# Fitting an antibody to a DUF2249 domain

A surface that mixes oily side chains with acids and bases poses a chemical problem: a binder must cover the hydrophobic parts without stranding charged groups away from water. Here the surface is a largely helical face of a DUF2249 domain-containing protein from Oxalobacteraceae, and the binder is an antibody Fv. All structures and binding outcomes are predictions, with no measured affinities behind them.

Target sequence: MRTSTPADDPLQWPATLLDVGGLEAPEPMVRILEALDTLPERGSLRVLIDREPHPLYRVLERYEFRHRTCPTGDGRYELLIWQVPLSSAA

Starting antibody: VH: EVQLQQSGPELVKPGASVKMSCKASGYLFTQLRMHWVKQKPGQGLEWIGYIDPRKDTTKYNEKFKGKATLTSDKSSSTAYMELSSLASEDSAVYYCARLRLSGALDYWGQGTLVTVSA VL: NIMMTQSPSSLAVSAGEKVTMSCKSSQSLYDAGEKINYLAWYQQKPGQSPKLLIYWASYRDSGVPDRFTGSGSGTDFTLTISSVQAEDLAVYYCHQSLSPHTFGGGTKLEIK

In silico complex, binder last:
């Protein structure tokens, strides 16, 4: 169930899970960008990845995506990606 | 299914201007940049520029600065290109094509034929 | 601008033959940090819009037959069709998306 306040919190948006662990460069980036090409408005992408993907962050910024990267505690990373919705611009 | 539907052919006189449209459907219009490409009859592809509909920013091939003007309308998911001061060398098919984040033009419109005739 | 030069400008082969065509850029298209070449190949059949075949030099777009292979890196790129089919009659264009965007002049493939 959606309300006006939680509707603009990316942590509450539906997330598609993508596991790119075990893949060699540039395959994780290929998979991430393909998933982002079809990301719905107020949707997010949750990525499991072996290394922090620093080259990806430049692409994300260019296209106004935002991200949150957290280590998972087992030497991997969890990356949440979303795009700022136009209707919430103030 | 992604579609880019372009406006119909134009027959115009030298010195006139023309504005053509490219209506996008099947994806979030503001997510990806829209590119425009020229193809003269029997010739190759020439990049004109793009518009970023999220930011309303543009980038042009230097050859087309002052010739082409790119705009968009978010509410109708439509990109526009206006060509000014038309001359015979502007007779061509003009395509819109969207750019995936990977840097490839994955969907193309059907093209708008512009014919400049005295 | 990065100049893109394709060769040959045209060729004709029999169905089933292997075809190789070249695309050369005036500057490297390789990004060592991402390990990506910003090079794509398009097919344009007579009377049709261009269709994406290959992106990042070697990645086939969805639905593209595996007889189409892109290879190369840096400034030298190749599109190979391992066993040409009648429906491969087209002009083939390379395209760089590194800065800002340019196309090669095209290679016209005819089938005997």
């Amino acid at each position: 169930m959606r309300t006006s306040t939680p509707a603009d919190d990316p942590l509450q948006w539906p997330a598609t899970l993508l596991d790119v662990g075990g893949l060699e460069a540039p395959e994780p980036m290929v998979r991430i960008l393909e998933a982002l090409d079809t990301l719905p408005e107020r949707g997010s992408l949750r990525v499991l990845i072996d290394r922090e993907p620093h080259p990806l962050y430049r692409v994300l910024e260019r296209y106004e995506f935002r991200h949150r990267t957290c280590p998972t505690g087992d030497g991997r990373y969890e990356l949440l990606i979303w795009q700022v919705p136009l209707s919430s611009a103030a | 299914e992604v579609q880019l539907q372009q406006s119909g052919p134009e027959l115009v006189k030298p010195g006139a201007s023309v504005k053509m449209s490219c209506k996008a459907s099947g994806y979030l219009f503001t997510q990806l940049r829209m590119h425009w490409v020229k193809q003269k009859p029997g010739q190759g592809l020439e990049w004109i520029g793009y518009i970023d509909p999220r930011k309303d920013t543009t980038k042009y091939n230097e050859k087309f600065k002052g010739k082409a003007t790119l705009t968009s309308d978010k509410s109708s998911s439509t990109a526009y290109m206006e060509l000014s001061s038309l001359a015979s060398e502007d007779s061509a098919v003009y395509y819109c094509a969207r750019l995936r984040l990977s840097g490839a033009l994955d969907y193309w419109g059907q093209g708008t034929l512009v014919t400049v005739s005295a | 601008n990065i100049m893109m030069t394709q060769s040959p400008s045209s060729l004709a082969v029999s169905a089933g033959e292997k075809v190789t065509m070249s695309c050369k850029s005036s500057q490297s298209l390789y990004d060592a940090g991402e390990k990506i070449n910003y090079l794509a190949w398009y097919q344009q059949k007579p009377g049709q819009s261009p269709k994406l075949l290959i992106y990042w030099a070697s990645y086939r777009d969805s639905g593209v037959p595996d007889r189409f292979t892109g290879s190369g890196s840096g400034t030298d790129f190749t599109l190979t069709i391992s066993s040409v089919q009648a429906e491969d009659l087209a002009v083939y264009y390379c395209h760089q998306s590194l800065s800002p965007h340019t196309f090669g002049g095209g290679t016209k493939l005819e089938i005997k």

Numbering runs sequentially along each chain. Each mutant is made from, and compared with, the best design so far.

## Heavy-chain loops against the helices and neighbouring strands

Q: Heavy-chain Arg54, in CDR-H2, forms a salt bridge with target Glu64, packs against Gln83 and Leu86, and hydrogen-bonds to Gln83 and the Val84 backbone. Would you predict p.Arg54His to give a stronger or weaker binder?

A: Weaker, by prediction. The mutant cannot be placed reliably on the target. Shorter and mostly uncharged, histidine may be a poor partner for Glu64 in this setting.

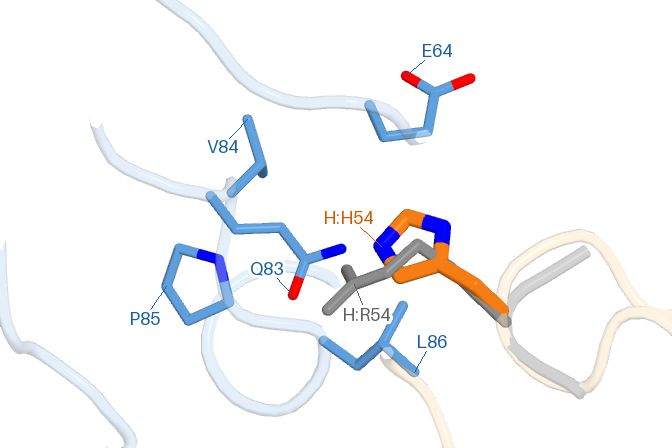
Heavy-chain p.Arg54His near target Glu64, Gln83 and Leu86, with the old side chain gray, the new one orange and target residues blue. These views use one predicted model apiece and draw its polar contacts as dashes; the text goes by what most predictions agree on, which may be fewer bonds.

Q: Heavy-chain Ser102, in CDR-H3, only grazes target Leu33. Would predicted binding suffer with p.Ser102Gly?

A: Yes, it is expected to suffer, and the binding geometry becomes uncertain. So light a contact explains little, though glycine may loosen the loop.

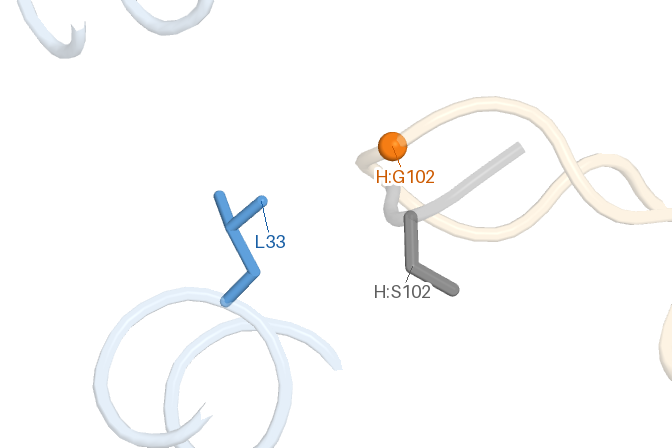
Heavy-chain p.Ser102Gly beside target Leu33.

Q: Heavy-chain Leu101, in CDR-H3, nestles among target Leu33, Leu36, Tyr63 and Phe65, while its backbone hydrogen-bonds to Asp37. Does p.Leu101Asp push predicted affinity up or down?

A: Far down, in the prediction, with no dependable arrangement of the complex. Burying a carboxylate among hydrophobic residues, beside another acid, is probably costly.

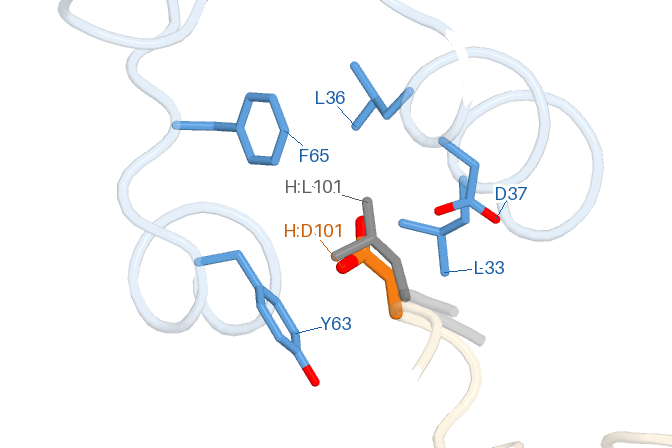
Heavy-chain p.Leu101Asp among target Leu33, Leu36, Asp37, Tyr63 and Phe65.

Q: Heavy-chain Gln31, in CDR-H1, hydrogen-bonds to the backbone of target Leu36. Could p.Gln31Trp boost predicted affinity?

A: No, it likely reduces binding greatly, and the modelled placement is unreliable. A broad, rigid indole may be unable to reach that backbone without crowding its neighbours.

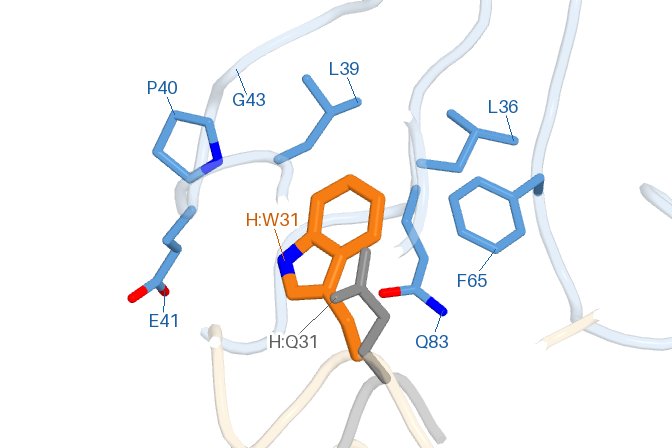
Heavy-chain p.Gln31Trp near target Leu36, Leu39, Phe65 and Gln83.

Q: Back at heavy-chain Leu101, with its hydrophobic neighbours and backbone bond to target Asp37, is p.Leu101Pro predicted to be neutral?

A: No, it is computed to be highly detrimental, leaving the docking in doubt. Proline has less reach than leucine, constrains the loop and lacks a backbone NH, any of which could spoil the fit.

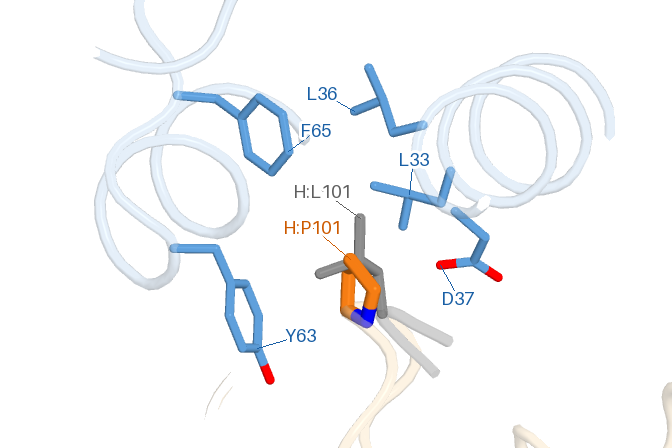
Heavy-chain p.Leu101Pro among target Leu33, Leu36, Asp37, Tyr63 and Phe65.

Q: Heavy-chain Arg54 pairs with target Glu64 and hydrogen-bonds to Gln83 and Val84. Does p.Arg54Lys retain less predicted affinity than the best design so far?

A: Yes, it is predicted to retain less, and no trustworthy complex emerges. Positive charge alone seems insufficient here, perhaps because arginine's flat guanidinium group can serve several partners at once.

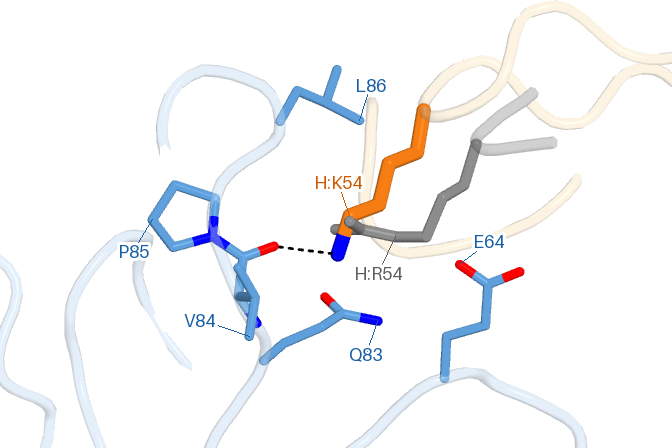
Heavy-chain p.Arg54Lys near target Glu64, Gln83, Val84 and Leu86.

Q: Heavy-chain Leu101 rests against target Leu33, Leu36, Tyr63 and Phe65. Would you expect a stronger or weaker binder from p.Leu101Ser?

A: Much weaker, as computed, again without a well-defined position on the target. Serine adds neither charge nor rigidity, so the likely cost shared with aspartate and proline is the loss of leucine's hydrophobic bulk.

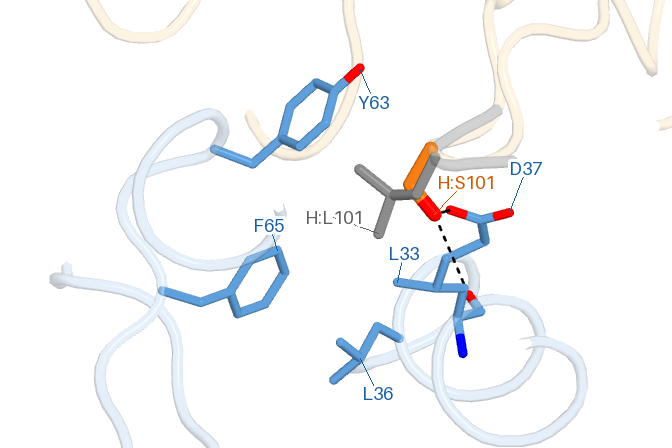
Heavy-chain p.Leu101Ser among target Leu33, Leu36, Tyr63 and Phe65.

Q: Heavy-chain Lys55, in CDR-H2, lies against target Glu64. Would modelled binding suffer with p.Lys55His?

A: Yes, it is predicted to suffer, and the new contacts cannot be read with confidence. A flexible cation plausibly suits this acidic neighbour better than a short, mostly neutral ring.

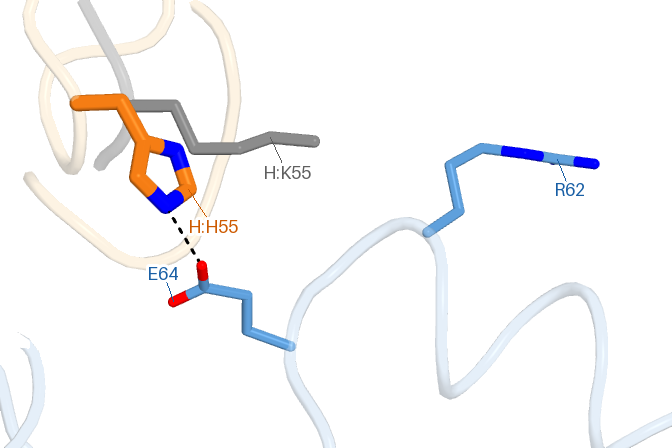
Heavy-chain p.Lys55His near target Arg62 and Glu64.

## Around target Tyr63 and Leu36

Q: Heavy-chain Gly103, in CDR-H3, has no steady contact with the target. In your opinion, does p.Gly103Arg move predicted affinity up or down?

A: Up, by a large predicted margin, and this mutant becomes the best design so far. Heavy-chain Leu101 now packs against target Asp37, while heavy-chain Arg33 loses its packing on Tyr63 and Arg54 its hydrogen bond to Gln83. The new arginine sits near target Arg62, a like charge, so the contacts do not explain the gain. Replacing glycine might steady the loop.

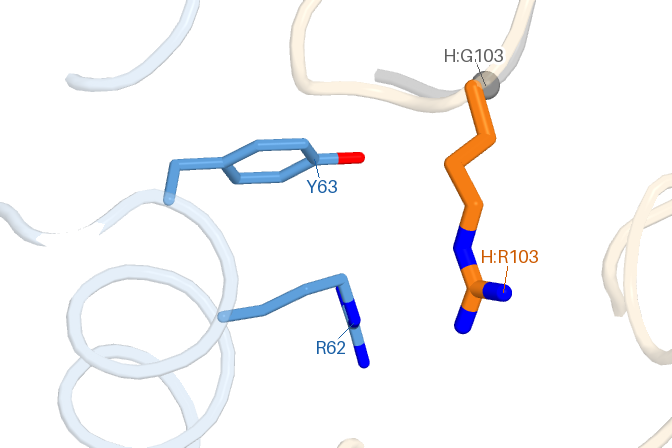
Heavy-chain p.Gly103Arg near target Arg62 and Tyr63.

Q: Heavy-chain Arg33, in CDR-H1, now just brushes target Tyr63. Could p.Arg33Trp raise predicted affinity?

A: No, binding likely stays level, and the replacement is set aside. Tryptophan packs against Tyr63, light-chain Lys35 meets target Pro55, and light-chain Tyr55 hydrogen-bonds to target Glu34. These additions apparently yield no net benefit.

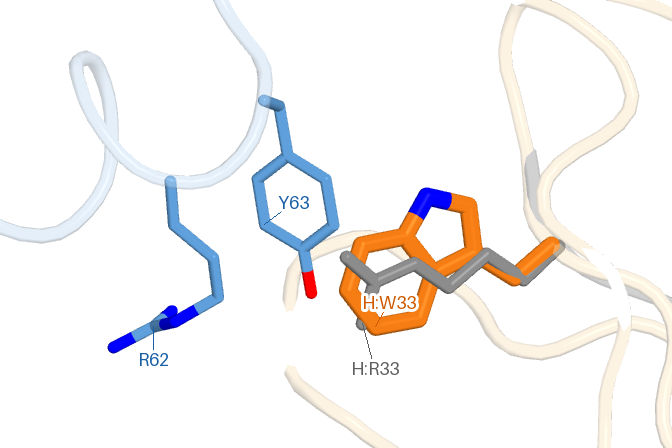
Heavy-chain p.Arg33Trp near target Arg62 and Tyr63.

Q: Heavy-chain Gln31 still hydrogen-bonds to the target's Leu36 backbone. Is p.Gln31Arg neutral for predicted binding?

A: No, it is predicted to be beneficial and is carried forward. Arginine hydrogen-bonds to the Leu36 and Leu39 backbones and to Gln83, and lies against Asp37, Leu39, Phe65 and Gln83. Heavy-chain Arg54 also packs against target Glu64. Unlike tryptophan, a long, flexible donor can probably thread its way to the carbonyls where the helix ends.

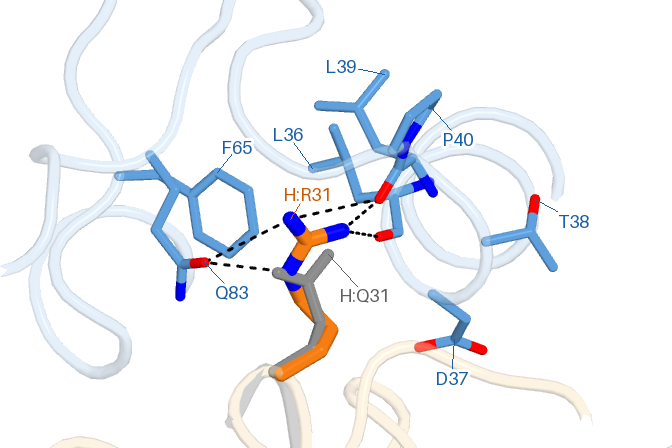
Heavy-chain p.Gln31Arg near target Leu36, Asp37, Leu39, Phe65 and Gln83.

## Along the central helix and its flanks

Q: Heavy-chain Arg33 skims target Arg62 and Tyr63, Arg54 bridges to Glu64, and Arg100, in CDR-H3, grazes Asp37. Does a mutant combining p.Arg33Lys, p.Arg54His and p.Arg100Tyr retain less predicted affinity?

A: Yes, far less, by prediction. Lys33 finds no steady partner, and His54 touches target Glu64 and Leu86 without a salt bridge. Tyr100 packs against target Leu33 and Asp37 and hydrogen-bonds to their backbones. Heavy-chain Arg98 and Ser102 gain contacts, but heavy-chain Arg31 stops packing on Asp37 and Leu101 loses its hold there. That rearrangement may be costly, although this mutant cannot apportion blame.

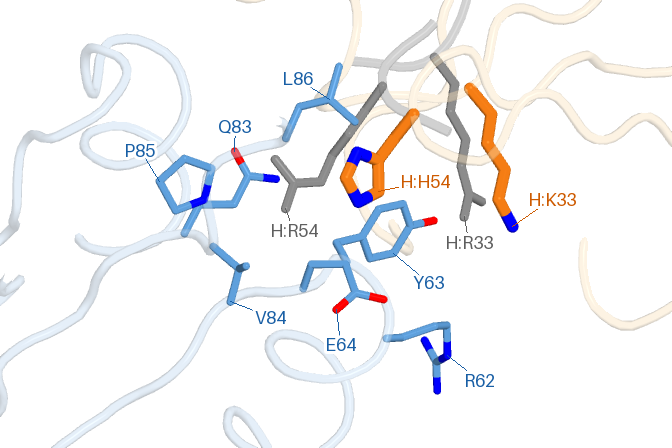
Heavy-chain p.Arg54His and p.Arg33Lys near target Arg62, Tyr63, Glu64 and Leu86.

Q: Heavy-chain Arg33 skims target Arg62 and Tyr63, heavy-chain Leu99 has no steady contact, and light-chain Tyr59, in CDR-L2, covers target Pro26 and Val30. Would heavy-chain p.Arg33Trp and p.Leu99Met with light-chain p.Tyr59Ile make a stronger or weaker predicted binder?

A: Stronger, as modelled, and all three replacements are kept. Trp33 packs on target Tyr63, Met99 lightly touches it, and heavy-chain Leu101 gains a backbone hydrogen bond to it. Ile59 keeps only the Val30 contact. Snugger enclosure of Tyr63 may help, but tryptophan alone was neutral earlier, and no single replacement can take the credit.

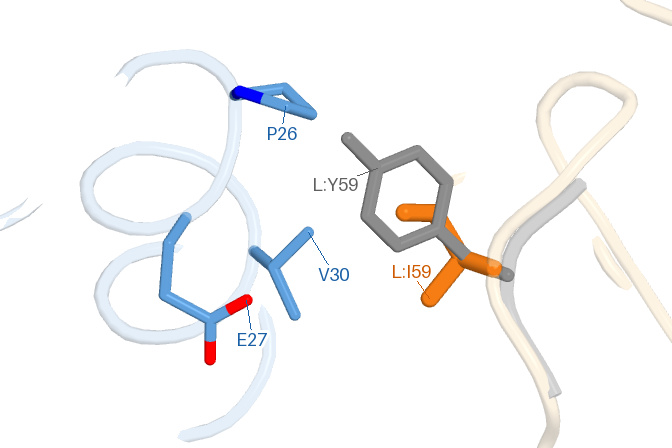
Light-chain p.Tyr59Ile near target Pro26, Glu27 and Val30.

Q: Heavy-chain Arg31 bonds to target Leu36, Leu39 and Gln83, Leu101 fills the hydrophobic patch, and Arg103 sits near Arg62. Would predicted binding suffer with p.Arg31Gln, p.Leu101Arg and p.Arg103Gly together?

A: Yes, it is expected to suffer. Gln31 keeps only the Leu39 backbone bond, and Gly103 has no steady contact. Arg101 forms a salt bridge with target Asp37 and retains much of the packing, but loses Leu36 and the backbone bond to Tyr63. Undoing two favourable replacements could account for the decline, so the effect of Arg101 itself is unresolved.

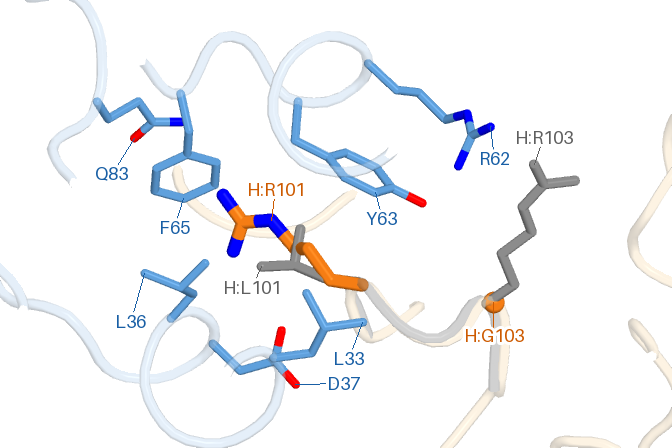
Heavy-chain p.Leu101Arg and p.Arg103Gly near target Leu33, Asp37, Arg62 and Tyr63.

Q: Heavy-chain Arg100 now packs against target Asp37. Does p.Arg100Tyr alone send predicted affinity up or down?

A: Sharply down, in the prediction. Tyrosine packs against target Leu33, Glu34 and Asp37 and hydrogen-bonds to their backbones. Heavy-chain Arg98 bridges to Asp37, and Ser102 bonds to Arg62 and Tyr63. Yet heavy-chain Leu101 again loses its packing and backbone bond to Asp37, and Arg31 stops packing on Gln83. The ring probably disturbs the loop's seating, while also removing a cation from an acidic neighbourhood.

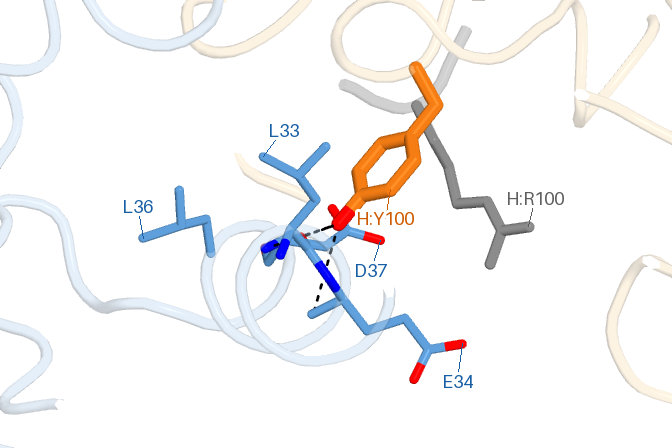
Heavy-chain p.Arg100Tyr near target Leu33, Glu34, Leu36 and Asp37.

## The edges of the interface

Q: Light-chain Gly33, in CDR-L1, makes glancing contact with target Pro55 and Arg58. Could p.Gly33Phe boost modelled affinity?

A: No, binding likely remains about the same, and glycine stays. The ring rests on Arg58, but this peripheral contact may be too exposed to add much.

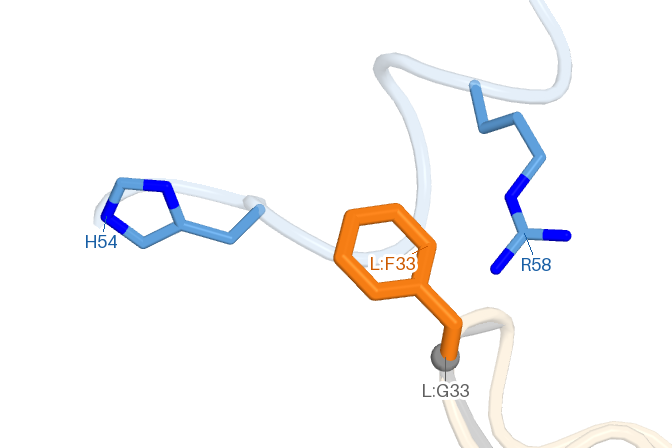
Light-chain p.Gly33Phe near target His54 and Arg58.

Q: Heavy-chain Trp33 packs on target Tyr63, heavy-chain Arg54 pairs with Glu64, and light-chain Asp31 pairs with Arg58. Is the combination of heavy-chain p.Trp33Met and p.Arg54Glu with light-chain p.Asp31Trp predicted to be neutral?

A: No, it is computed to be detrimental. Met33 has no steady contact, Glu54 packs and hydrogen-bonds only at target Leu86, and light-chain Trp31 just grazes Arg62. Heavy-chain Lys55 takes over the salt bridge to Glu64, while Thr30 and Arg31 lose some packing. Poorer charge matching and lost aromatic contact are plausible causes, but cannot be separated.

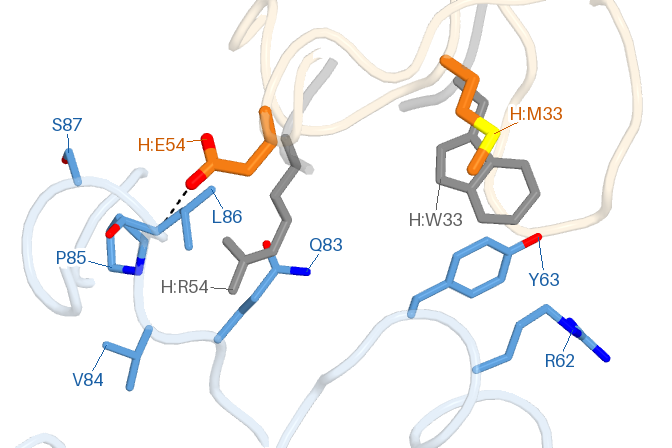
Heavy-chain p.Arg54Glu and p.Trp33Met near target Arg62, Tyr63, Gln83 and Leu86.

Q: Heavy-chain Leu28 touches target Glu41, Arg54 engages Glu64, Gln83, Val84 and Leu86, and Arg100 lies against Asp37. Does a mutant with p.Leu28Ile, p.Arg54His and p.Arg100Lys retain less predicted affinity than the best design so far?

A: No, it is predicted to retain about the same, and is not adopted. Ile28 packs on target Pro40 and Glu41, His54 keeps Glu64, Leu86 and the Val84 backbone bond, and Lys100 brushes Glu34, Asp37 and Tyr63. Heavy-chain Lys55 bridges to Glu64, and Lys74 meets Leu86. Such compensation, or the intervening improvements, may explain why histidine is tolerated here but was not at the outset.

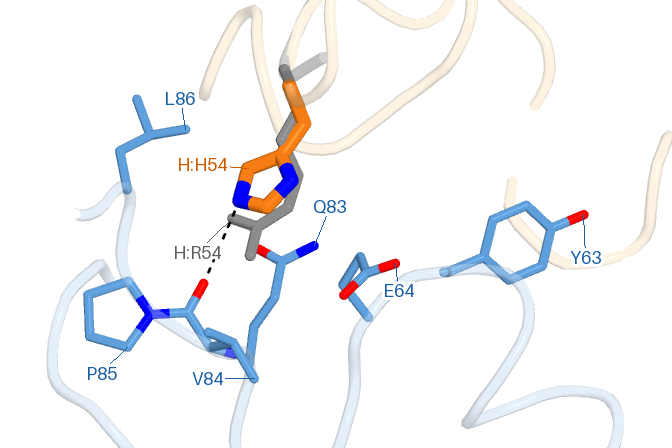
Heavy-chain p.Arg54His near target Glu64, Gln83, Val84 and Leu86.

## What this target wants

The best design overall carries heavy-chain p.Gln31Arg, p.Arg33Trp, p.Leu99Met and p.Gly103Arg with light-chain p.Tyr59Ile. It is predicted to bind far better than the starting antibody, with a confidently modelled interface.

Final sequence: VH: EVQLQQSGPELVKPGASVKMSCKASGYLFTRLWMHWVKQKPGQGLEWIGYIDPRKDTTKYNEKFKGKATLTSDKSSSTAYMELSSLASEDSAVYYCARMRLSRALDYWGQGTLVTVSA VL: NIMMTQSPSSLAVSAGEKVTMSCKSSQSLYDAGEKINYLAWYQQKPGQSPKLLIYWASIRDSGVPDRFTGSGSGTDFTLTISSVQAEDLAVYYCHQSLSPHTFGGGTKLEIK

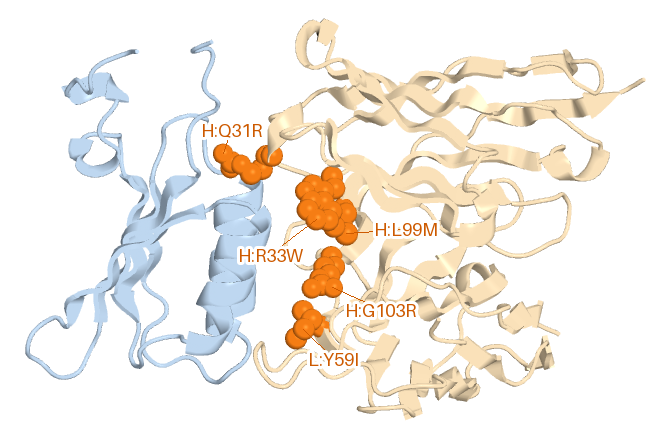
The final complex, with the target pale blue, the binder pale orange and side chains that differ from the start as orange spheres.

The predictions favour leucine at heavy-chain 101, set among target Leu33, Leu36, Tyr63 and Phe65 with its backbone bonded to Asp37. They favour arginine at heavy-chain 31, reaching the target's Leu36 and Leu39 backbones, and at 103, for reasons the contacts leave unclear. Heavy-chain Arg54 and Lys55 suit target Glu64, although histidine at 54 is tolerated in one combination. A flexible cation appears to suit heavy-chain 100, while Trp33 and Met99 are supported only together with light-chain Ile59.

In the final model, light-chain Asp31 and Glu34 pair with target Arg58 and Arg62, and light-chain Trp56 covers target Pro26, Met29, Val30 and Leu33, though none of these binder positions is tested alone.

On the heavy chain, the predictions argue against aspartate, serine or proline at 101, tryptophan at 31, tyrosine at 100, glycine at 102 and histidine at 55. Above all, they favour preserving the fit of heavy-chain Leu101 over adding contacts that unsettle it.